The target is a winged helix-turn-helix domain-containing protein from an unclassified Bosea.

Target sequence: MALTVENASFDPISRMMSVNGDHVPLSRAEGIVIERFMRSLGRVVTKEQLAESIYSFNEEYTENAVEVHVHRVRRKLESSGARPSIRTVRGLGYIMVAESTS

Starting nanobody, numbered sequentially like the target: QVQLVESGGGLVQAGGSLRLSCAASRSTSSIFIGGWYRQAPGKQRELVADITRSGDTLYADSVKGRFTIARDNAKNTAYLQMNSLKPEDTAVYYCNADDTRRGGPDLWGQGTQVTVSS

The predicted pose of the binder on its target:
């Protein structure tokens, strides 16, 4: 059951992402990030919520490490020509938006 | 084969500045150069700075306020301006790029040494 936002899709079972039908390689953490945003489309996802998705209950992490994962996903979405984008919501977290380019 | 070529490294005294640049070995529109990482001896490679196509930036906490990433989009060249350098900044600096056609595998340069003497 693939998640699809405009021209981007992610299959939670195979952990594979595609844009316009072309495969986009993701690390494990990047796949978790993209899945979380696609499931939360249009809603703010906090850095803490992302960390809960990426790291096990007793794993240590830094806020900067979470930011790195998100930033790498943003870059891959842009590089692949994906129409959905992830925006920073200052002081709150991030949001995936599915908007047409003007 | 496209390779990323870093330049601008060298030896500098603490408090000094360096500007790194990274470009592709061949002109190509499929490569987006937007990242700088570093690796000191005995340590893992860590992010220093990253910039998206839309211009959003991310910096490692250890370099915020001292380093600035920028791109010249026409030349597809990424720059890292490093100010107020500290001995702790000593490392091999690598640029990082993606294939814009497929969101493909990360591409890395060979690295340029930055050495900051006390």
């Amino acid at each position: 059951m693939a998640l699809t936002v405009e021209n981007a899709s992610f299959d939670p079972i195979s952990r594979m992402m595609s844009v316009n039908g072309d495969h986009v390689p993701l690390s494990r953490a990047e796949g978790i990030v993209i899945e979380r945003f696609m499931r939360s489309l249009g809603r703010v996802v906090t850095k803490e919520q992302l960390a809960e998705s990426i790291y096990s209950f007793n794993e240590e992490y830094t806020e900067n490490a979470v930011e790195v994962h998100v930033h790498r996903v943003r870059r891959k979405l842009e590089s692949s020509g994906a129409r959905p984008s992830i925006r920073t919501v200052r002081g709150l977290g991030y949001i995936m938006v599915a908007e047409s380019t003007s | 084969q496209v390779q990323l070529v870093e330049s601008g490294g060298g030896l500098v005294q603490a408090g000094g500045s360096l500007r790194l640049s990274c470009a592709a070995s061949r002109s190509t529109s499929s490569i987006f150069i937007g990242g700088w990482y570093r690796q000191a001896p005995g340590k893992q490679r860590e992010l220093v700075a990253d910039i998206t196509r839309s211009g959003d930036t991310l910096y490692a906490d250890s370099v915020k306020g001292r380093f600035t990433i920028a791109r010249d989009n026409a030349k597809n060249t990424a720059y890292l301006q490093m100010n107020s350098l500290k001995p702790e900044d000593t490392a091999v600096y690598y640029c990082n790029a993606d294939d814009t056609r497929r969101g493909g595998p990360d591409l890395w340069g060979q690295g340029t040494q930055v050495t900051v003497s006390s």

All structures and binding effects described here were computed, and only experiments could confirm them.

The first mutant combined D56W and L58S in the binder's CDR2 and was predicted to be strongly deleterious. Asp56 had formed a salt bridge with the target's Arg74, while Leu58 had rested against the target's Glu67, Val68 and His71. Tryptophan removed the charge and serine most of the nonpolar surface. No reliable binding pose emerged, and either loss could have been responsible.

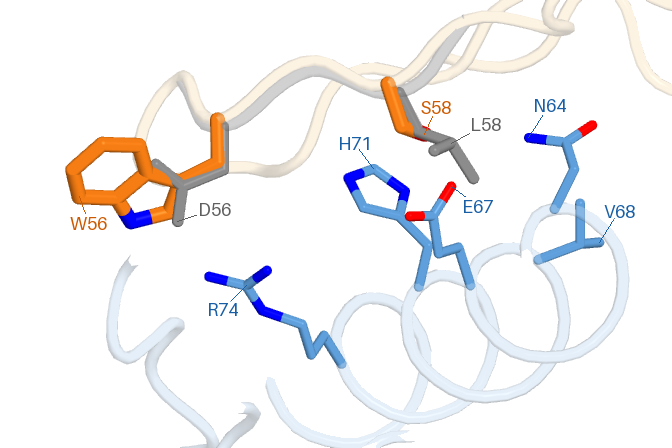
D56W and L58S laid onto the earlier pose near the target's Glu67, Val68, His71 and Arg74, with old side chains in gray, new ones in orange and target residues in blue. Here and below, any dashes link polar atoms that lie close in one sampled model; the discussion ignores those that don't recur across predictions.

G35L in CDR1, paired with D106S in CDR3, also scored far below the starting design. The binder's Gly35 had only grazed the target's Arg75, and Asp106 had formed a salt bridge with the target's Arg72. The mutant could not be placed with confidence. Leucine may have crowded the site, and serine could not supply the negative charge that had complemented Arg72.

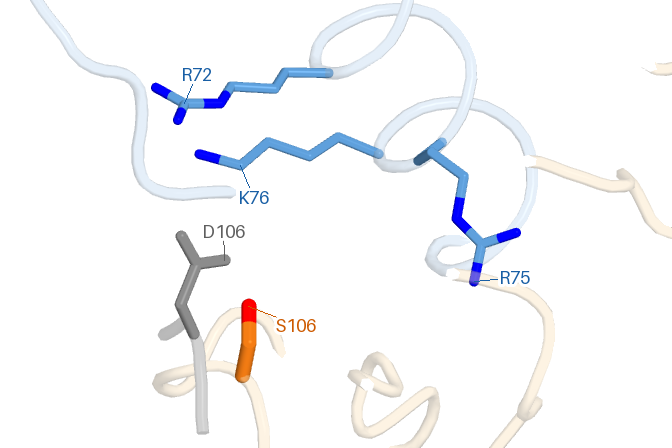
D106S with the target's Arg72, Arg75 and Lys76.

A mutant carrying G35Q and the CDR3 change P105Y came out far behind in the prediction. The binder's Gly35 and Pro105 had made only marginal contact, with the target's Arg75 and Pro25 respectively. Both changes added bulk and the pose became uncertain, but such faint original contacts did not reveal why.

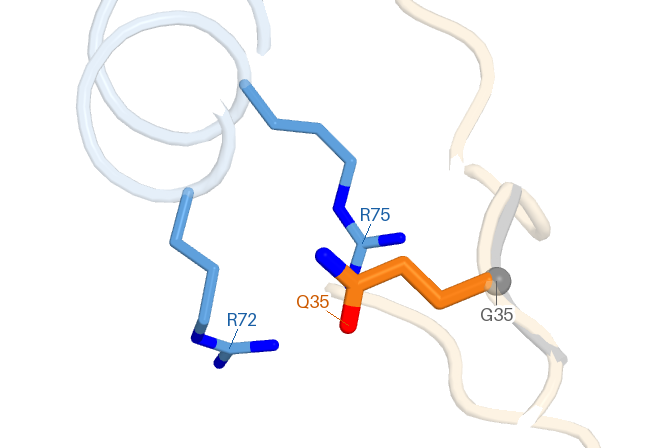
G35Q laid onto the earlier pose beside the target's Arg72 and Arg75.

N96S and G104A, both in CDR3, were together predicted to bind much worse. The binder's Asn96 had hydrogen-bonded to the target's Arg75, and Gly104 had just brushed the target's Pro25. A shorter serine might not have reached the arginine, and alanine might have restricted the loop, although there was no dependable pose in which to check either idea.

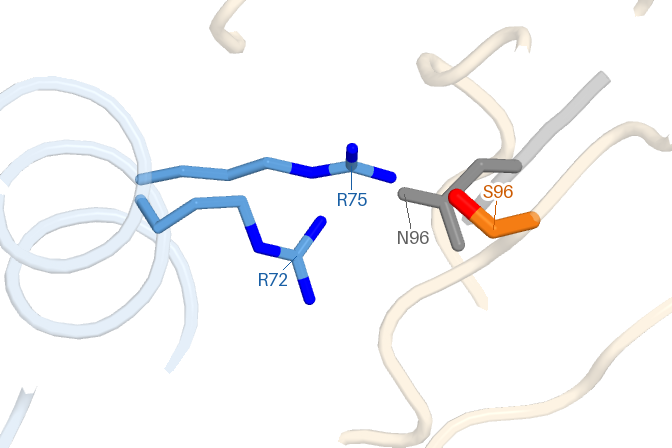
N96S near the target's Arg72 and Arg75.

The pairing of L58V and D106E was predicted to be beneficial and became the running best. The binder's Val58 kept leucine's packing against the target's Glu67 and His71, though its contact with Val68 weakened. Glu106 preserved the salt bridge to the target's Arg72 and added one to Lys76, despite coming close to the like charge of the target's Glu30. The binder's Thr52 also settled against the target's Arg74. The longer reach of glutamate plausibly suited this basic patch, but neither change was tested alone.

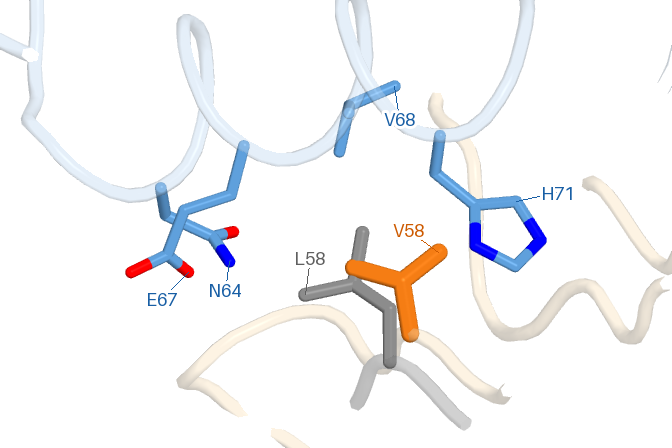
L58V among the target's Asn64, Glu67, Val68 and His71.

Adding G34R in CDR1 and Y59S in CDR2 put the next mutant far below this running best in the prediction. Both original residues had hydrogen-bonded through the backbone, Gly34 to the target's Arg75 and Tyr59 to the target's Asn64. Such bonds can survive a change of side chain, yet no convincing pose was found. Arginine may have brought unwelcome bulk and positive charge to an already basic surface, or the tyrosine ring may have been supporting the binder's own structure.

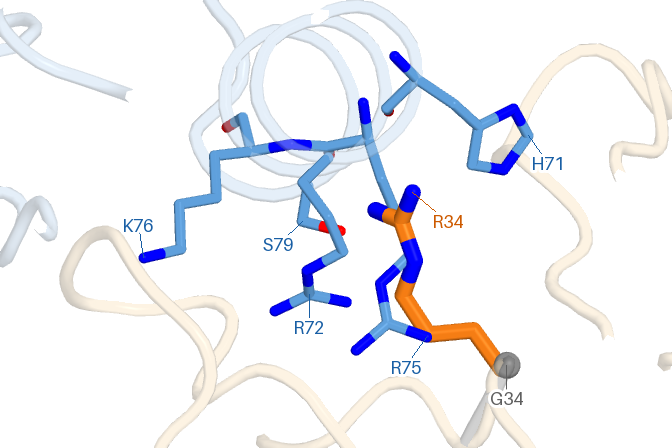
G34R laid onto the earlier pose near the target's His71, Arg72, Arg75, Lys76 and Ser79.

D50G with T100L was predicted to be severely deleterious. In the running best, Asp50 of CDR2 had hydrogen-bonded to the target's His71, packed against His71 and Arg75, and formed salt bridges with Arg72 and Arg75. Thr100 of CDR3 had leaned on the target's Ser79. Removing the well-connected aspartate side chain seemed the likelier reason that the model failed to settle on a pose, though the larger leucine could have contributed.

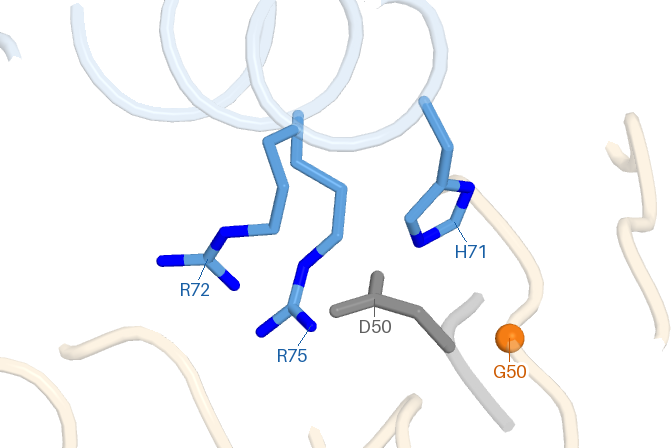
D50G beside the target's His71, Arg72 and Arg75.

The mutant with G35N and S54T likewise scored far below the running best. Ser54 in CDR2 had held the target's Glu78 through both backbone and side-chain hydrogen bonds. Threonine kept the hydroxyl but added a methyl group, while asparagine put a side chain where the binder's Gly35 had skimmed the target's Arg75. The resulting pose was too uncertain to interpret.

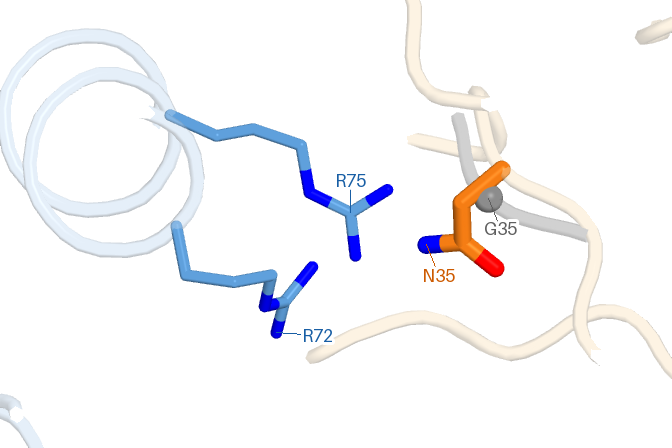
G35N laid onto the earlier pose near the target's Arg72 and Arg75.

Y59Q together with D98S came out well behind in the prediction, again without a trustworthy pose. Asp98 in CDR3 had formed a salt bridge with the target's Arg75 and had hydrogen-bonded to and packed against Ser79. Serine gave up that charge, and glutamine replaced the ring of the binder's Tyr59, whose backbone had bonded to the target's Asn64. The two effects could not be separated.

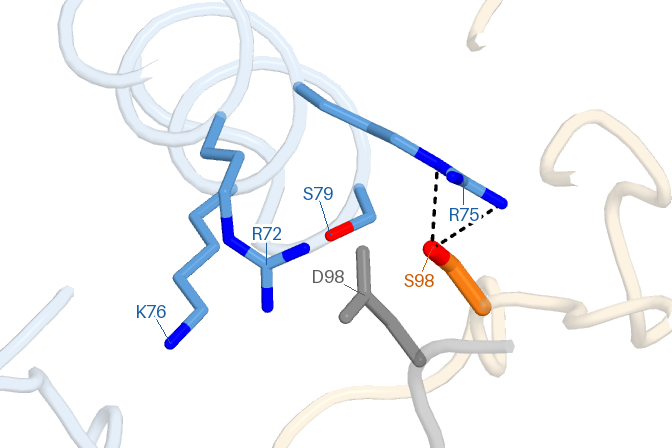
D98S with the target's Arg72, Arg75, Lys76 and Ser79.

G35S on its own was predicted to bind far worse. Even this small side chain, in place of a glycine that scarcely met the target's Arg75, left the binder without a well-defined pose. Since leucine, glutamine and asparagine here had also appeared in poorly scoring mutants, the position probably needed glycine's lack of bulk or its backbone freedom.

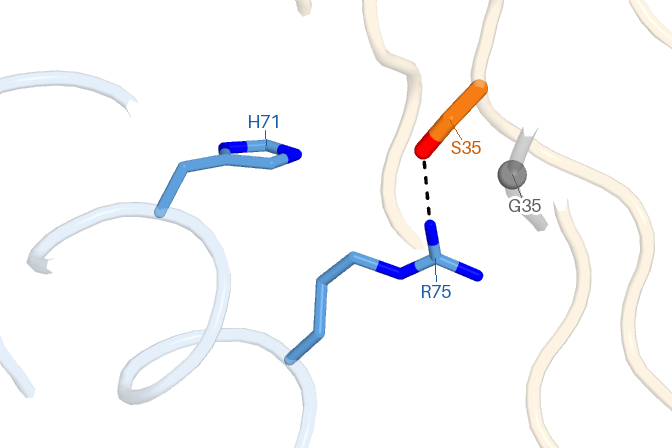
G35S next to the target's His71 and Arg75.

The single change I51S in CDR2 scored far above the running best in the prediction and was carried forward. Like isoleucine, serine lay at the very edge of contact with the target's His71 and Arg75. Elsewhere, the binder's framework Tyr37 regained a hydrogen bond to the target's Arg72 that it had made in the starting design. The binder's Gly34 lost its backbone bond to Arg75, and Asp50 lost its backbone bond to His71 and its salt bridge to Arg72. These contacts did not explain so large a gain, which may have come from a subtle adjustment of CDR2.

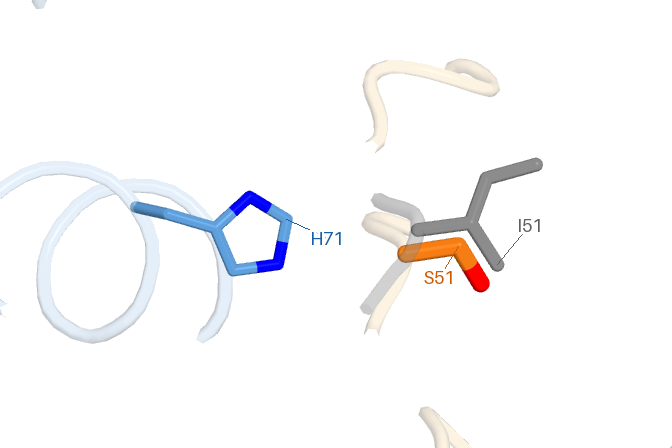
I51S near the target's His71.

On this new background, D50N with T57G was predicted to be strongly deleterious. The binder's Asp50 had still bonded to the target's His71 and formed a salt bridge with Arg75, whereas Thr57 had hardly touched His71. Asparagine kept roughly the shape of aspartate without its charge, and glycine may have loosened CDR2. No credible pose remained to distinguish these explanations.

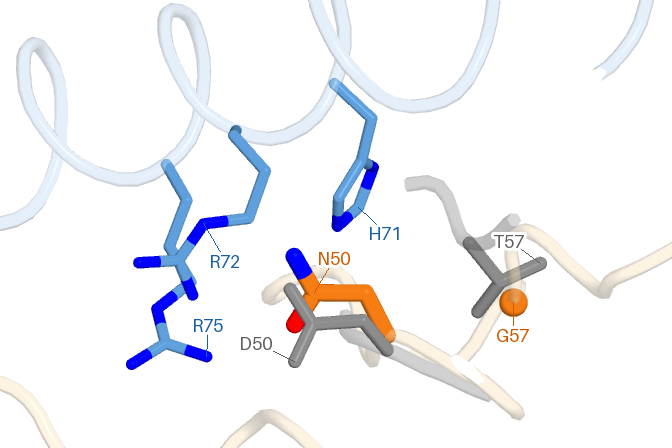
D50N and T57G laid onto the earlier pose with the target's His71, Arg72 and Arg75.

D50S alone also fell far behind in the prediction. Here the pose was interpretable: serine hydrogen-bonded to the target's His71 and Arg75 and still packed against His71, but the salt bridge and packing with Arg75 were gone. The binder's Asp56 gained a hydrogen bond to His71, while Asn96 lost one to the target's Arg72. Together with the glycine and asparagine mutants, this suggested that neutral hydrogen bonds were a poor substitute for a negative charge at position 50.

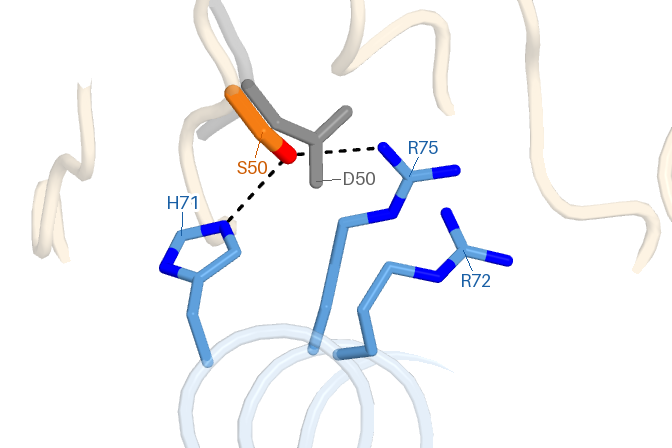
D50S facing the target's His71, Arg72 and Arg75.

D98Y and G103A in CDR3 were jointly predicted to bind much worse. Tyrosine lay against the target's Arg75 and Ser79 and hydrogen-bonded to Glu78, but gave up aspartate's salt bridge to Arg75 and hydrogen bond to Ser79. Position 103 moved from the fringe of the target's Asp22, His23 and Pro25 to a backbone-to-backbone bond with Ser79.

New salt bridges joined the binder's Lys64 to the target's Glu67 and the binder's Glu106 to Arg75, and Asp56 bonded to His71. Meanwhile, the binder's Asn96 lost its bond to Arg72 and Thr100 left Ser79. The loop appeared to have rearranged at a cost that the new contacts did not repay.

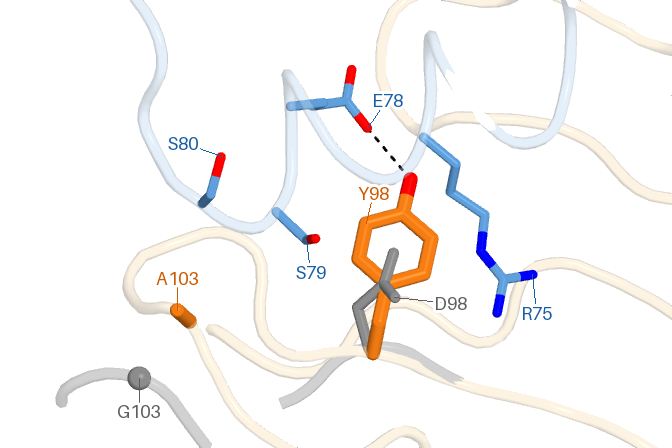
D98Y and G103A near the target's Arg75, Glu78, Ser79 and Ser80, with the old binder laid onto the new pose.

The combination of R53K and N96E scored below the running best in the prediction. Lys53 in CDR2 retained arginine's backbone hydrogen bond to the target's Glu78. Glu96 turned asparagine's hydrogen bonds with the target's Arg72 and Arg75 into salt bridges, and the binder's Asp50 regained its bridge to Arg72. The contacts therefore gave no clear reason for the decline. Another carboxylate near the binder's existing acids may have been costly to bury, or the lysine may have been at fault.

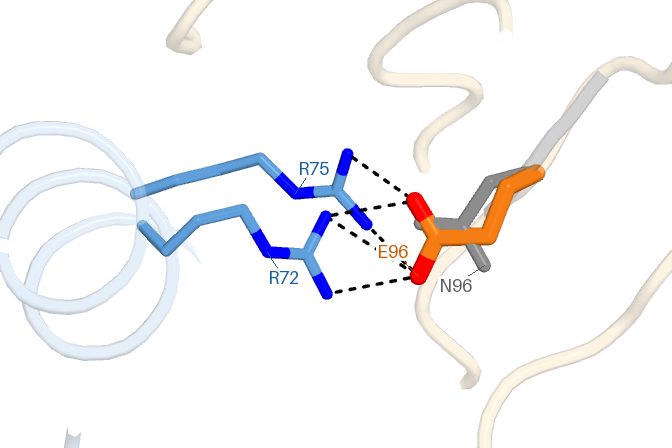
N96E with the target's Arg72 and Arg75.

D98S combined with P105Y came out ahead in the prediction and became the running best. The binder's Ser98 hydrogen-bonded to the target's Arg75 and Ser79, doing without aspartate's salt bridge. Tyr105 made no consistent contact with the target, so any effect it had was probably through the shape of CDR3. The binder's Asp56 gained a hydrogen bond to the target's His71, and Val58 lost contact with Val68. Both changes had appeared earlier in mutants that scored far lower, but with other partners and before I51S, a reminder that a pair's outcome need not describe either member.

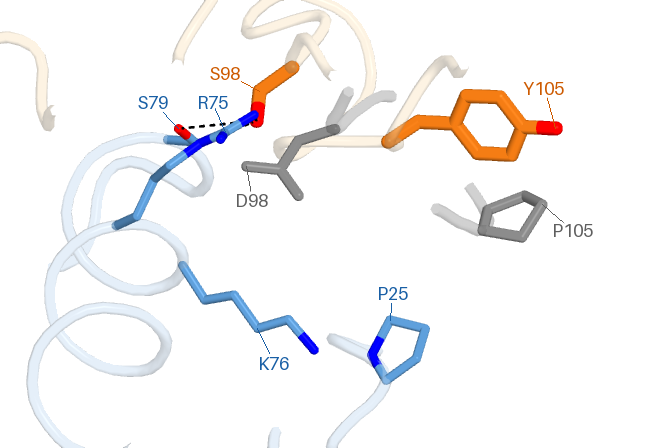
D98S and P105Y with the target's Pro25, Arg75, Lys76 and Ser79.

The best design overall carried I51S, L58V, D98S, P105Y and D106E. It was predicted to bind far better than the starting nanobody, with a confidently modelled interface.

Final sequence: QVQLVESGGGLVQAGGSLRLSCAASRSTSSIFIGGWYRQAPGKQRELVADSTRSGDTVYADSVKGRFTIARDNAKNTAYLQMNSLKPEDTAVYYCNASDTRRGGYELWGQGTQVTVSS

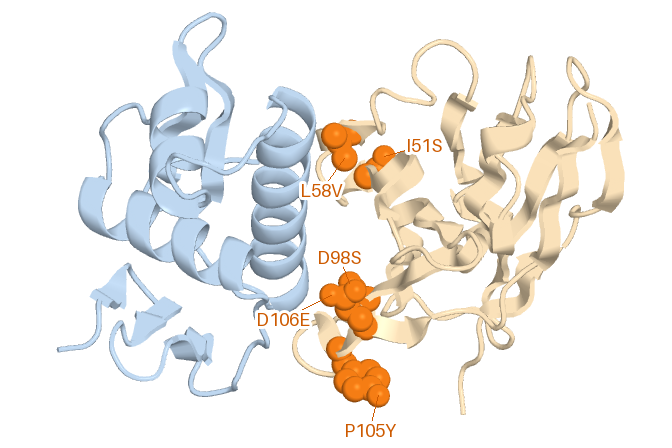
The whole final complex, with the target in pale blue, the binder in pale orange and side chains that differ from the start as orange spheres.

The predictions favored a binder that met the target's helical, arginine-rich surface with well-placed acids and small polar groups. The clearest preferences were for aspartate at binder position 50, facing His71 and Arg75, glycine at 35 and serine over isoleucine at 51. The best design also set Asp56 against the target's Arg74 and Glu106 against Arg72, while the binder's neutral Tyr37, Asn96 and Ser98 supplied hydrogen bonds to Arg72, Arg75 or Ser79.

Around this core, the binder's residues 52 to 54 held the target's Glu78, and Thr100 and the Gly104 backbone met Ser79. The nonpolar Leu47 and Val58 covered the target's Val68, Glu67 and His71, and the backbones of Tyr59 and Asp61 bonded to Asn64.

The predictions argued most directly against adding a side chain at binder position 35 or removing the charge at 50. Paired changes gave weaker warnings against bulk at 34 or 98, loss of the acids at 56 or 106, and replacement of Asn96 or Tyr59. Extra salt bridges alone did not ensure better predicted binding.